Sixteen-character shorthand aside, the chemistry of a nanobody against a bacterial phosphatase

The target was a low molecular weight protein tyrosine phosphatase family protein from Betaproteobacteria.

Target sequence: MPTDLINVLFICGKNRWRSQTAEQMFAGHPDIACASASLSHDVDVAVTGELLEWAELIFVMEPEHKDKLSDRFKDHLRGKRVVCLGILDHYKYMDPALVKLLRIKVPPHLPGGGQVY

Starting nanobody, numbered sequentially along the chain: QVKLQQSGGGLVQPGGSLRLSCAASESIFNAEGLGWYRQAPGNQRELVATITIAGATNYADSVKGRFTISRDNAKNTVYLQMNNLEPGDTAVYYCNLERKSREEGLTDYWGQGTQVTVSS

Folding the sequences together gives this model.
């Protein structure tokens, strides 16, 4: 076992701004390894079966992303935890408002639960 | 402990091409960081290219459009294809694998280095 980390994948629909922001924010988390990808084939980094097999915890931004993911990759999602964050496509990469939403919505699902006292 | 064995390199004329390889002793799939650096005499080691598990690439401005990083997870190998080489690309090239664990945090592993020389 090369790591004792949880593999986390953040997925957007058409662009990677929300998912790439999340990847950047949580890259330093001591208990996870993270990546980001898009369901669109027209972006630089698209979701693949290999990437989904790597992932243990998957965050999607909108409910239709979860549906689209399931429709295209049904066999790769068996046993995977998929969480919808409910974050609409209103933000550019590293938008402060997006960062604030991700800081609230993501940590409850991570190991250690966001170590804040 | 990850071992990185590099191959490729050598002497080439300007405009030529070389492909560098870096084979890891364990899986590169879960690497937190994976890429290539270079160091010319008298200079600090500088970033050349990186690639993520999802396939996202990043390049130094000086090599963009000429160099391509790729990975072969089945062979635990990362590659650097260098096209249209210039004398300024002359350096020792190092592959780097960054591994993350709870006990150690981020740990860097480096290949032994491969000399690339571009001269007429």
């Amino acid at each position: 076992m090369p790591t004792d980390l949880i593999n986390v994948l953040f997925i957007c629909g058409k662009n990677r701004w929300r998912s790439q922001t999340a990847e950047q924010m949580f890259a330093g988390h001591p208990d996870i390894a993270c990546a980001s990808a898009s369901l669109s084939h027209d972006v630089d980094v698209a979701v693949t079966g290999e990437l989904l097999e790597w992932a243990e915890l998957i965050f999607v931004m909108e409910p239709e992303h979860k549906d689209k993911l399931s429709d295209r990759f049904k066999d790769h999602l068996r046993g995977k935890r998929v969480v919808c964050l409910g974050i609409l496509d209103h933000y550019k990469y590293m938008d402060p408002a997006l960062v604030k939403l991700l800081r609230i919505k993501v940590p409850p699902h991570l190991p250690g639960g966001g170590q804040v006292y | 402990q990850v071992k990185l064995q590099q191959s490729g390199g050598g002497l080439v004329q300007p405009g030529g091409s070389l492909r560098l390889s870096c084979a890891a002793s364990e899986s590169i799939f879960n690497a937190e960081g994976l890429g290539w650096y270079r160091q010319a005499p008298g200079n600090q080691r500088e970033l050349v290219a990186t690639i993520t598990i999802a396939g996202a690439t990043n390049y130094a401005d000086s090599v963009k459009g000429r160099f391509t990083i790729s990975r072969d997870n089945a062979k635990n190998t990362v590659y650097l294809q260098m096209n249209n080489l210039e004398p300024g690309d002359t350096a020792v090239y190092y592959c780097n694998l960054e591994r993350k664990s709870r006990e150690e945090g981020l740990t860097d592993y480096w290949g032994q280095g491969t000399q690339v020389t571009v001269s007429s």

Nothing here was measured in an experiment: all structures and effects on binding are computational predictions.

The first round introduced A56R+S101T, and predicted binding improved. In the nanobody's CDR2, A56 had only grazed target R16 and V45. Arginine reached much further, forming salt bridges with target E23 and D44, hydrogen bonding to S36 and its backbone, and resting against Q20 and V45. In CDR3, T101 added just a faint touch of target L5 to the one serine had made with D4. A long, positive side chain between acidic residues is the likelier source of the gain, although the mutations were not separated. Both entered the working design.

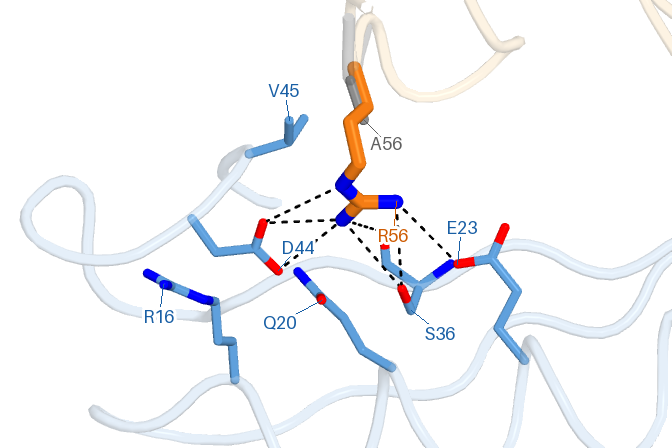
A56R with target R16, Q20, E23, S36, D44 and V45, showing the old side chain in gray, the new one in orange and target residues in blue. Dashes in these pictures mark polar contacts in a single prediction; some don't hold up in repeat predictions, and the text doesn't count them.

Round 2 added G55R+L106I, and computed binding went up. The CDR2 glycine had merely brushed target V45, whereas R55 formed a salt bridge with E50 on a target helix. CDR3 position 106 made no lasting contact as either leucine or isoleucine. Binder F29 lost its contact with target E50, and binder R56 its bridge to D44 in this model. The new charge pair plausibly outweighed those losses, though G55R was not tried alone. The pair was kept.

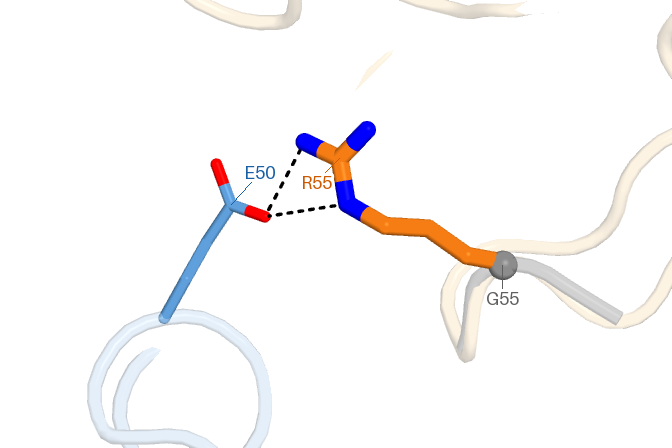
G55R beside target E50.

T52N, in round 3, was predicted to be helpful. This CDR2 threonine had made no consistent contact, and asparagine only just reached target E23. An amide is a reasonable neighbor for a carboxylate, but so faint a contact does not really explain the gain. N52 joined the working design, in which the bridge from binder R56 to target D44 was present again.

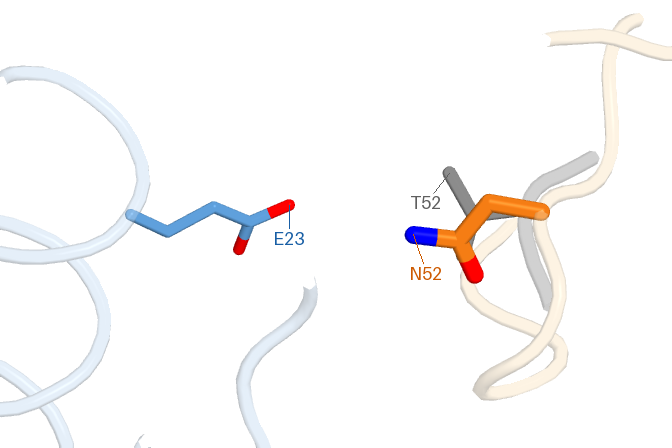
T52N near target E23.

Round 4 tried T101M+R102T in CDR3, and the variant was predicted to bind far more weakly. Methionine settled against target T3, replacing threonine's light touches of D4 and L5. Binder R102 had formed a salt bridge with target D31 and a backbone hydrogen bond to D4. T102 stayed against both aspartates but made neither bond. Losing a positive charge beside this acidic patch is the natural suspect, though methionine may share the blame. A new hydrogen bond from binder N52 to target E23 did not compensate, and both mutations were dropped.

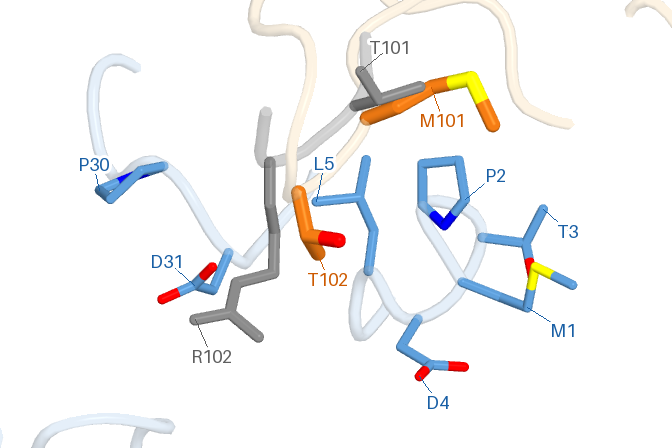
T101M+R102T with target residues including T3, D4, L5 and D31.

With I53Y in round 5, computed binding fell sharply. The CDR2 isoleucine had nestled against L51 and W54, a hydrophobic surface on a target helix. Tyrosine retained W54 but gave up L51 and lay against target strand residues A33 and A35. Binder N52 again gained its hydrogen bond to target E23. The site may fit a compact, branched side chain better than a long ring with a polar tip. Isoleucine stayed.

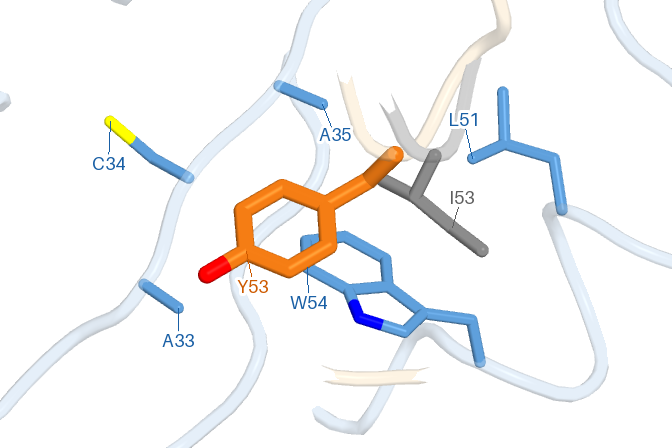
I53Y among target A33, A35, L51 and W54.

Round 6 paired N30D+I53L, which was predicted to be very damaging. In CDR1, N30 had hydrogen bonded to target N7 and W54, while aspartate only skimmed T3 and W54. Unlike asparagine, aspartate has no side-chain hydrogen bond donor, and it brings negative charge to an already acidic surface. L53 preserved the contacts with target L51 and W54 and added A35, and binder F29 shifted from target E53 to E50. The lost hydrogen bonds offer the clearer explanation, but leucine's different shape could also matter. Neither mutation was retained.

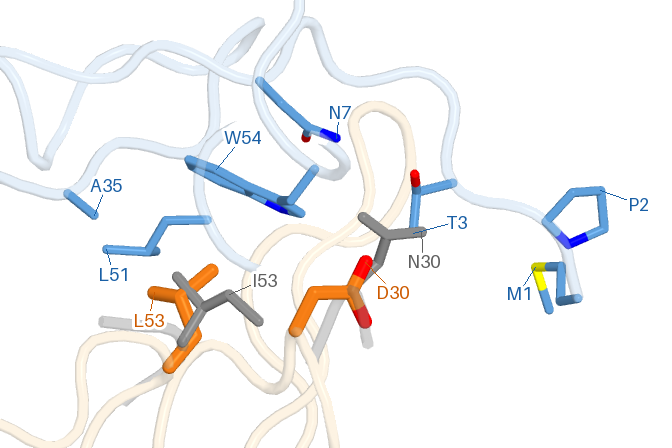
N30D+I53L with target residues including T3, N7, A35, L51 and W54.

Predicted binding was essentially unchanged by F29L+G33L in round 7. The ring of F29, in CDR1, had lain against target E53 and W54. L29 instead made a backbone hydrogen bond to W54, and binder N30 lost its bond to target N7. Binder position 33 did not engage the target before or after. These contacts were apparently dispensable or offset by the new bond. With nothing gained, the working design stood.

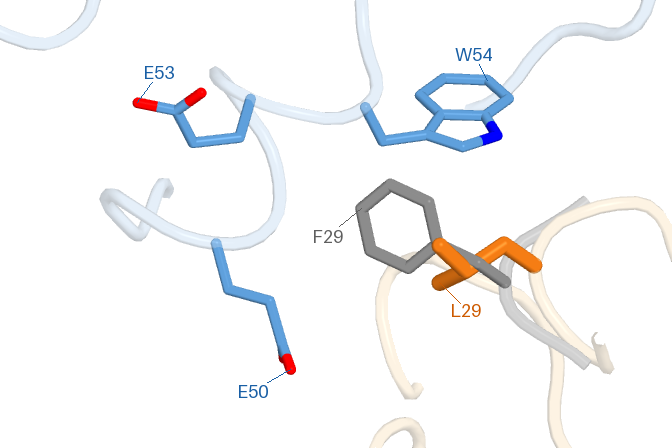
F29L beside target E50, E53 and W54.

In round 8, D108N was predicted to be harmless, with no real benefit. Neither residue at this CDR3 position held a contact with the target. Removing a negative charge might seem attractive against an acidic surface, but this one was probably too far away to matter. D108 remained.

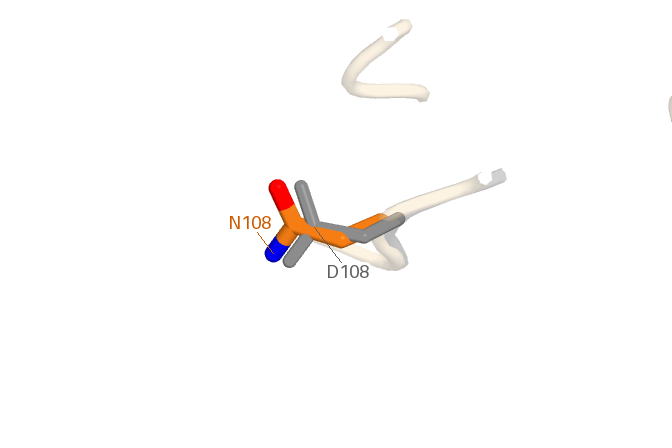
D108N, with no target residue close enough to be drawn.

N30Q+I53L came in round 9 and greatly reduced predicted binding. Glutamine offers the same amide as asparagine on a longer arm, yet Q30 simply leaned on target W54, without the hydrogen bonds to N7 and W54. L53 again touched target A35, L51 and W54, and binder F29 again swapped target E53 for E50. If position 30 was responsible, reach matters there as well as chemistry, but the accompanying leucine leaves that uncertain. The pair was discarded.

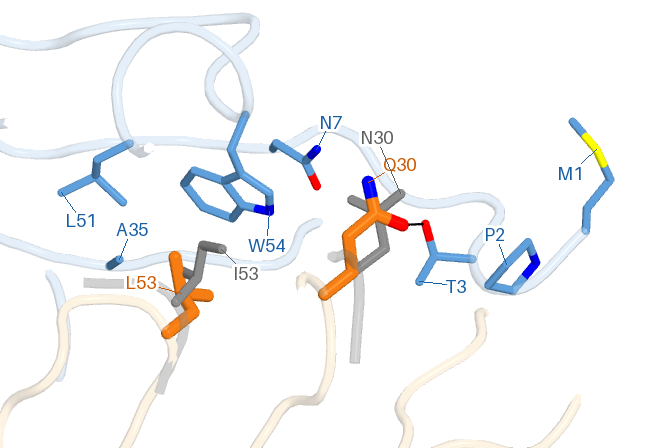
N30Q+I53L with target residues including N7, A35, L51 and W54.

Round 10 made the single mutation R56Q, and computed binding went down. Glutamine kept the contact with target V45 but lost arginine's salt bridges to E23 and D44 and its hydrogen bonds to S36. A shorter, neutral polar group evidently could not replace the guanidinium, which supports crediting arginine in the first round. R56 was kept.

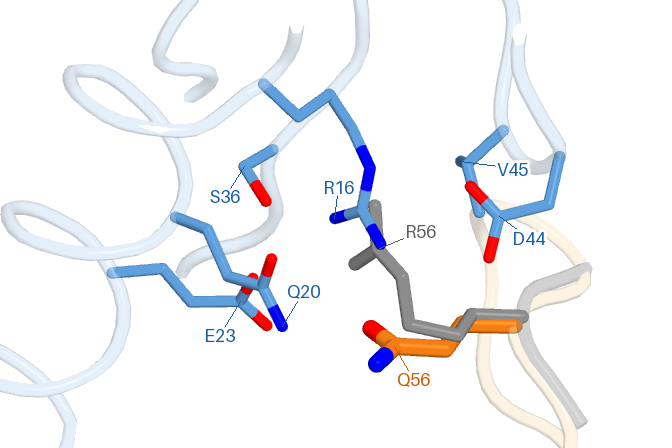
R56Q with target residues including E23, S36, D44 and V45.

G33L alone, in round 11, was predicted to be tolerated, leaving binding about where it was. Like glycine, leucine at this CDR1 position found no regular partner on the target. Binder F29 lost its contact with target E53 at no evident cost, suggesting that this contact contributed little. The mutation was not adopted.

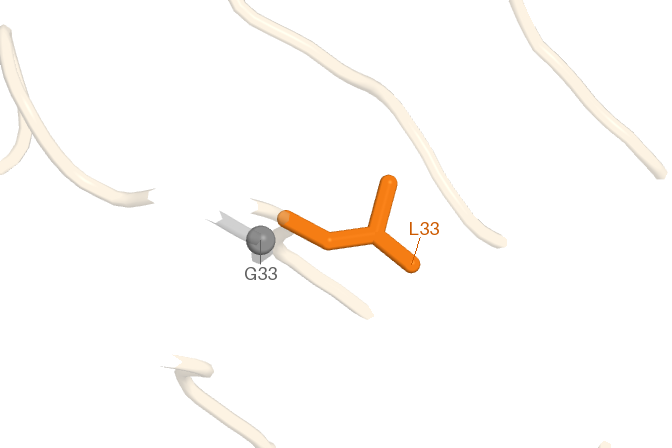
G33L, with no target residue near enough to appear.

The round 12 variant, N30I+I53L, was predicted to bind much more weakly. Isoleucine's side chain cannot hydrogen bond, and I30 dropped out of the interface altogether. L53 sat against target A35, L51 and W54 as before. Binder F29 and framework residue N73 came to rest against target E50, while F29 lost E53 and binder R102 lost its backbone bond to target D4. Acidic, longer and hydrophobic replacements for N30 had all fared badly, but always alongside I53L, so either position could be responsible. The working design was left alone.

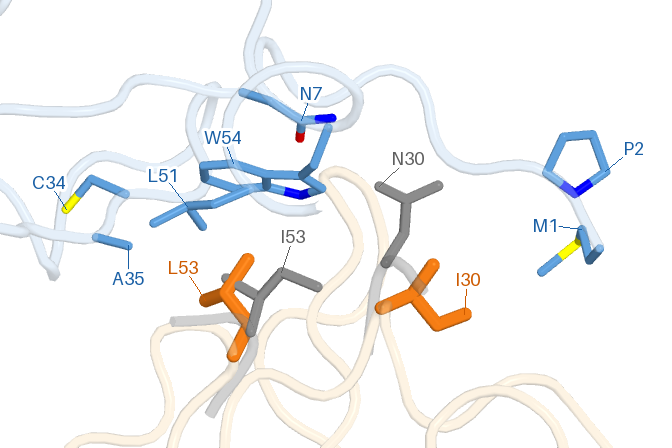
N30I+I53L with target residues including N7, A35, L51 and W54.

Round 13 brought in F29W+R56Y, a combination predicted to be strongly harmful. W29 lay against target E50 and W54, in place of E53 and W54. Y56 made close contact with target R16, D44 and V45, but the salt bridges and the hydrogen bonds to S36 were gone. As with glutamine, a neutral residue seemed a poor substitute for arginine, although tryptophan may have added to the larger drop. Neither went forward.

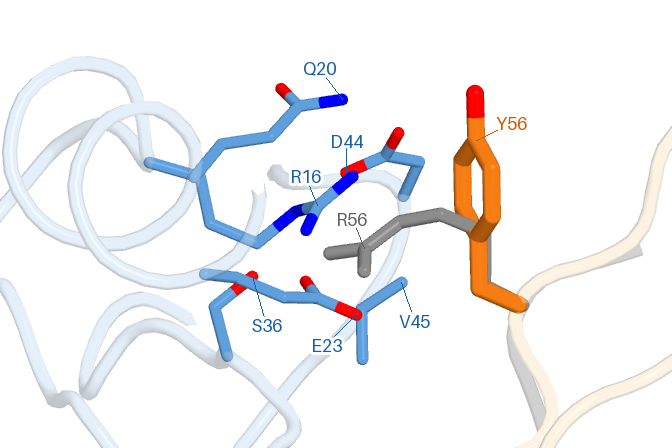
R56Y with target residues including R16, E23, S36, D44 and V45.

F29I left predicted binding about the same in round 14. Isoleucine only grazed target W54, where phenylalanine had covered part of both E53 and W54. Together with the leucine result, this suggests that the aromatic ring was not essential. F29 stayed, since the swap offered no advantage.

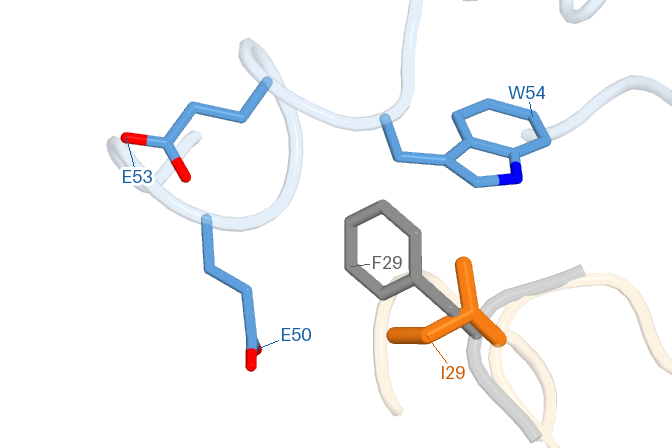
F29I beside target E50, E53 and W54.

For S27Y in round 15, predicted binding was reduced. The CDR1 serine had lightly touched target M1, and tyrosine made no lasting contact. Binder F29 also lost target E53, and binder N30 its hydrogen bond to target N7. The bulky ring may have disturbed the loop, but the same contacts disappeared harmlessly in round 7, so they do not fully explain the decline. Serine was retained.

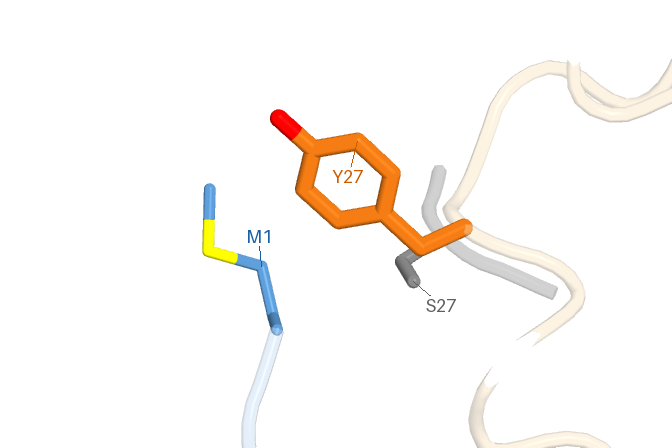
S27Y near target M1.

Round 16 tested F29K+I53K, and computed binding dropped steeply. Neither lysine could be placed reliably, so their contacts are unknown. The original phenylalanine and isoleucine had both rested on target W54, with isoleucine also against L51. Putting charges on that hydrophobic patch was probably costly, even with acidic residues nearby, though the individual effects cannot be separated. Both mutations were rejected.

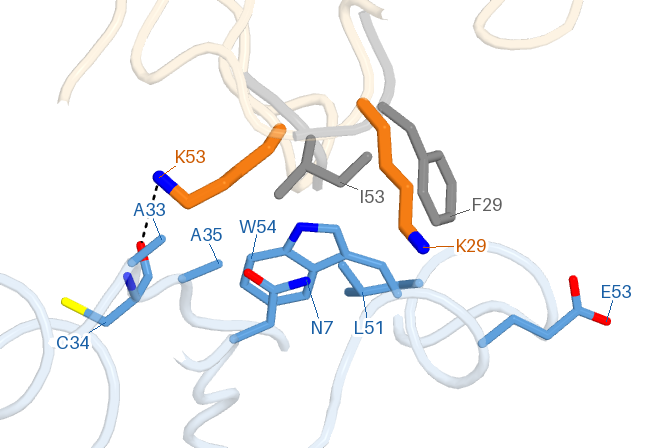
F29K+I53K with target residues including L51, E53 and W54.

The best design overall was the working design from round 3, carrying T52N+G55R+A56R+S101T+L106I. It was predicted to bind far more tightly than the starting nanobody, and its interface was modelled with confidence.

Final sequence: QVKLQQSGGGLVQPGGSLRLSCAASESIFNAEGLGWYRQAPGNQRELVATINIARRTNYADSVKGRFTISRDNAKNTVYLQMNNLEPGDTAVYYCNLERKTREEGITDYWGQGTQVTVSS

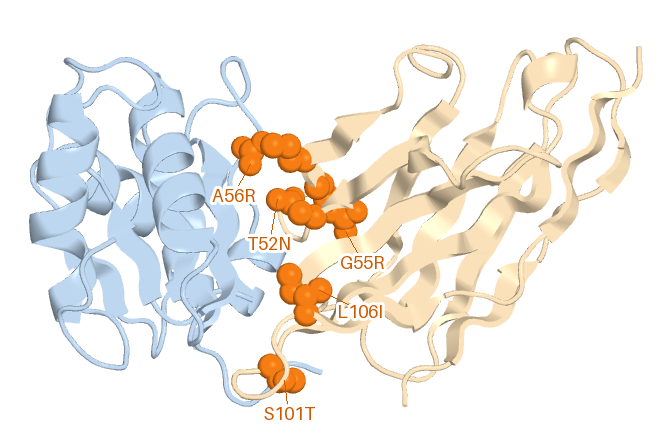
The final complex, with the target in pale blue, the binder in pale orange and side chains that differ from the start as orange spheres.

For this target, the predictions favor positive side chains aimed at specific acidic residues. The best-supported is binder R56, which reaches target E23, D44 and S36. Binder R55 against target E50 and binder R102 against target D31 fit the same pattern, though each was changed only as part of a pair. Binder K100, never varied, rests against target L5 and P30 and hydrogen bonds to the backbone of A27, H29 and I32.

Around target L51 and W54, the predictions favor compact hydrophobic residues, with isoleucine at binder position 53 and the untested A54 next to it. Asparagine is the safest choice at binder position 30, where it hydrogen bonds to target N7 and W54, while position 29 accepts phenylalanine, leucine or isoleucine. Asparagine is also preferred to threonine at binder position 52, for unclear reasons, and the mutations at binder positions 33 and 108 made little difference. The changes to avoid are neutral replacements for the interface arginines, tyrosine at binder position 27 or 53, replacing N30 and I53 together, and a pair of lysines over the hydrophobic patch.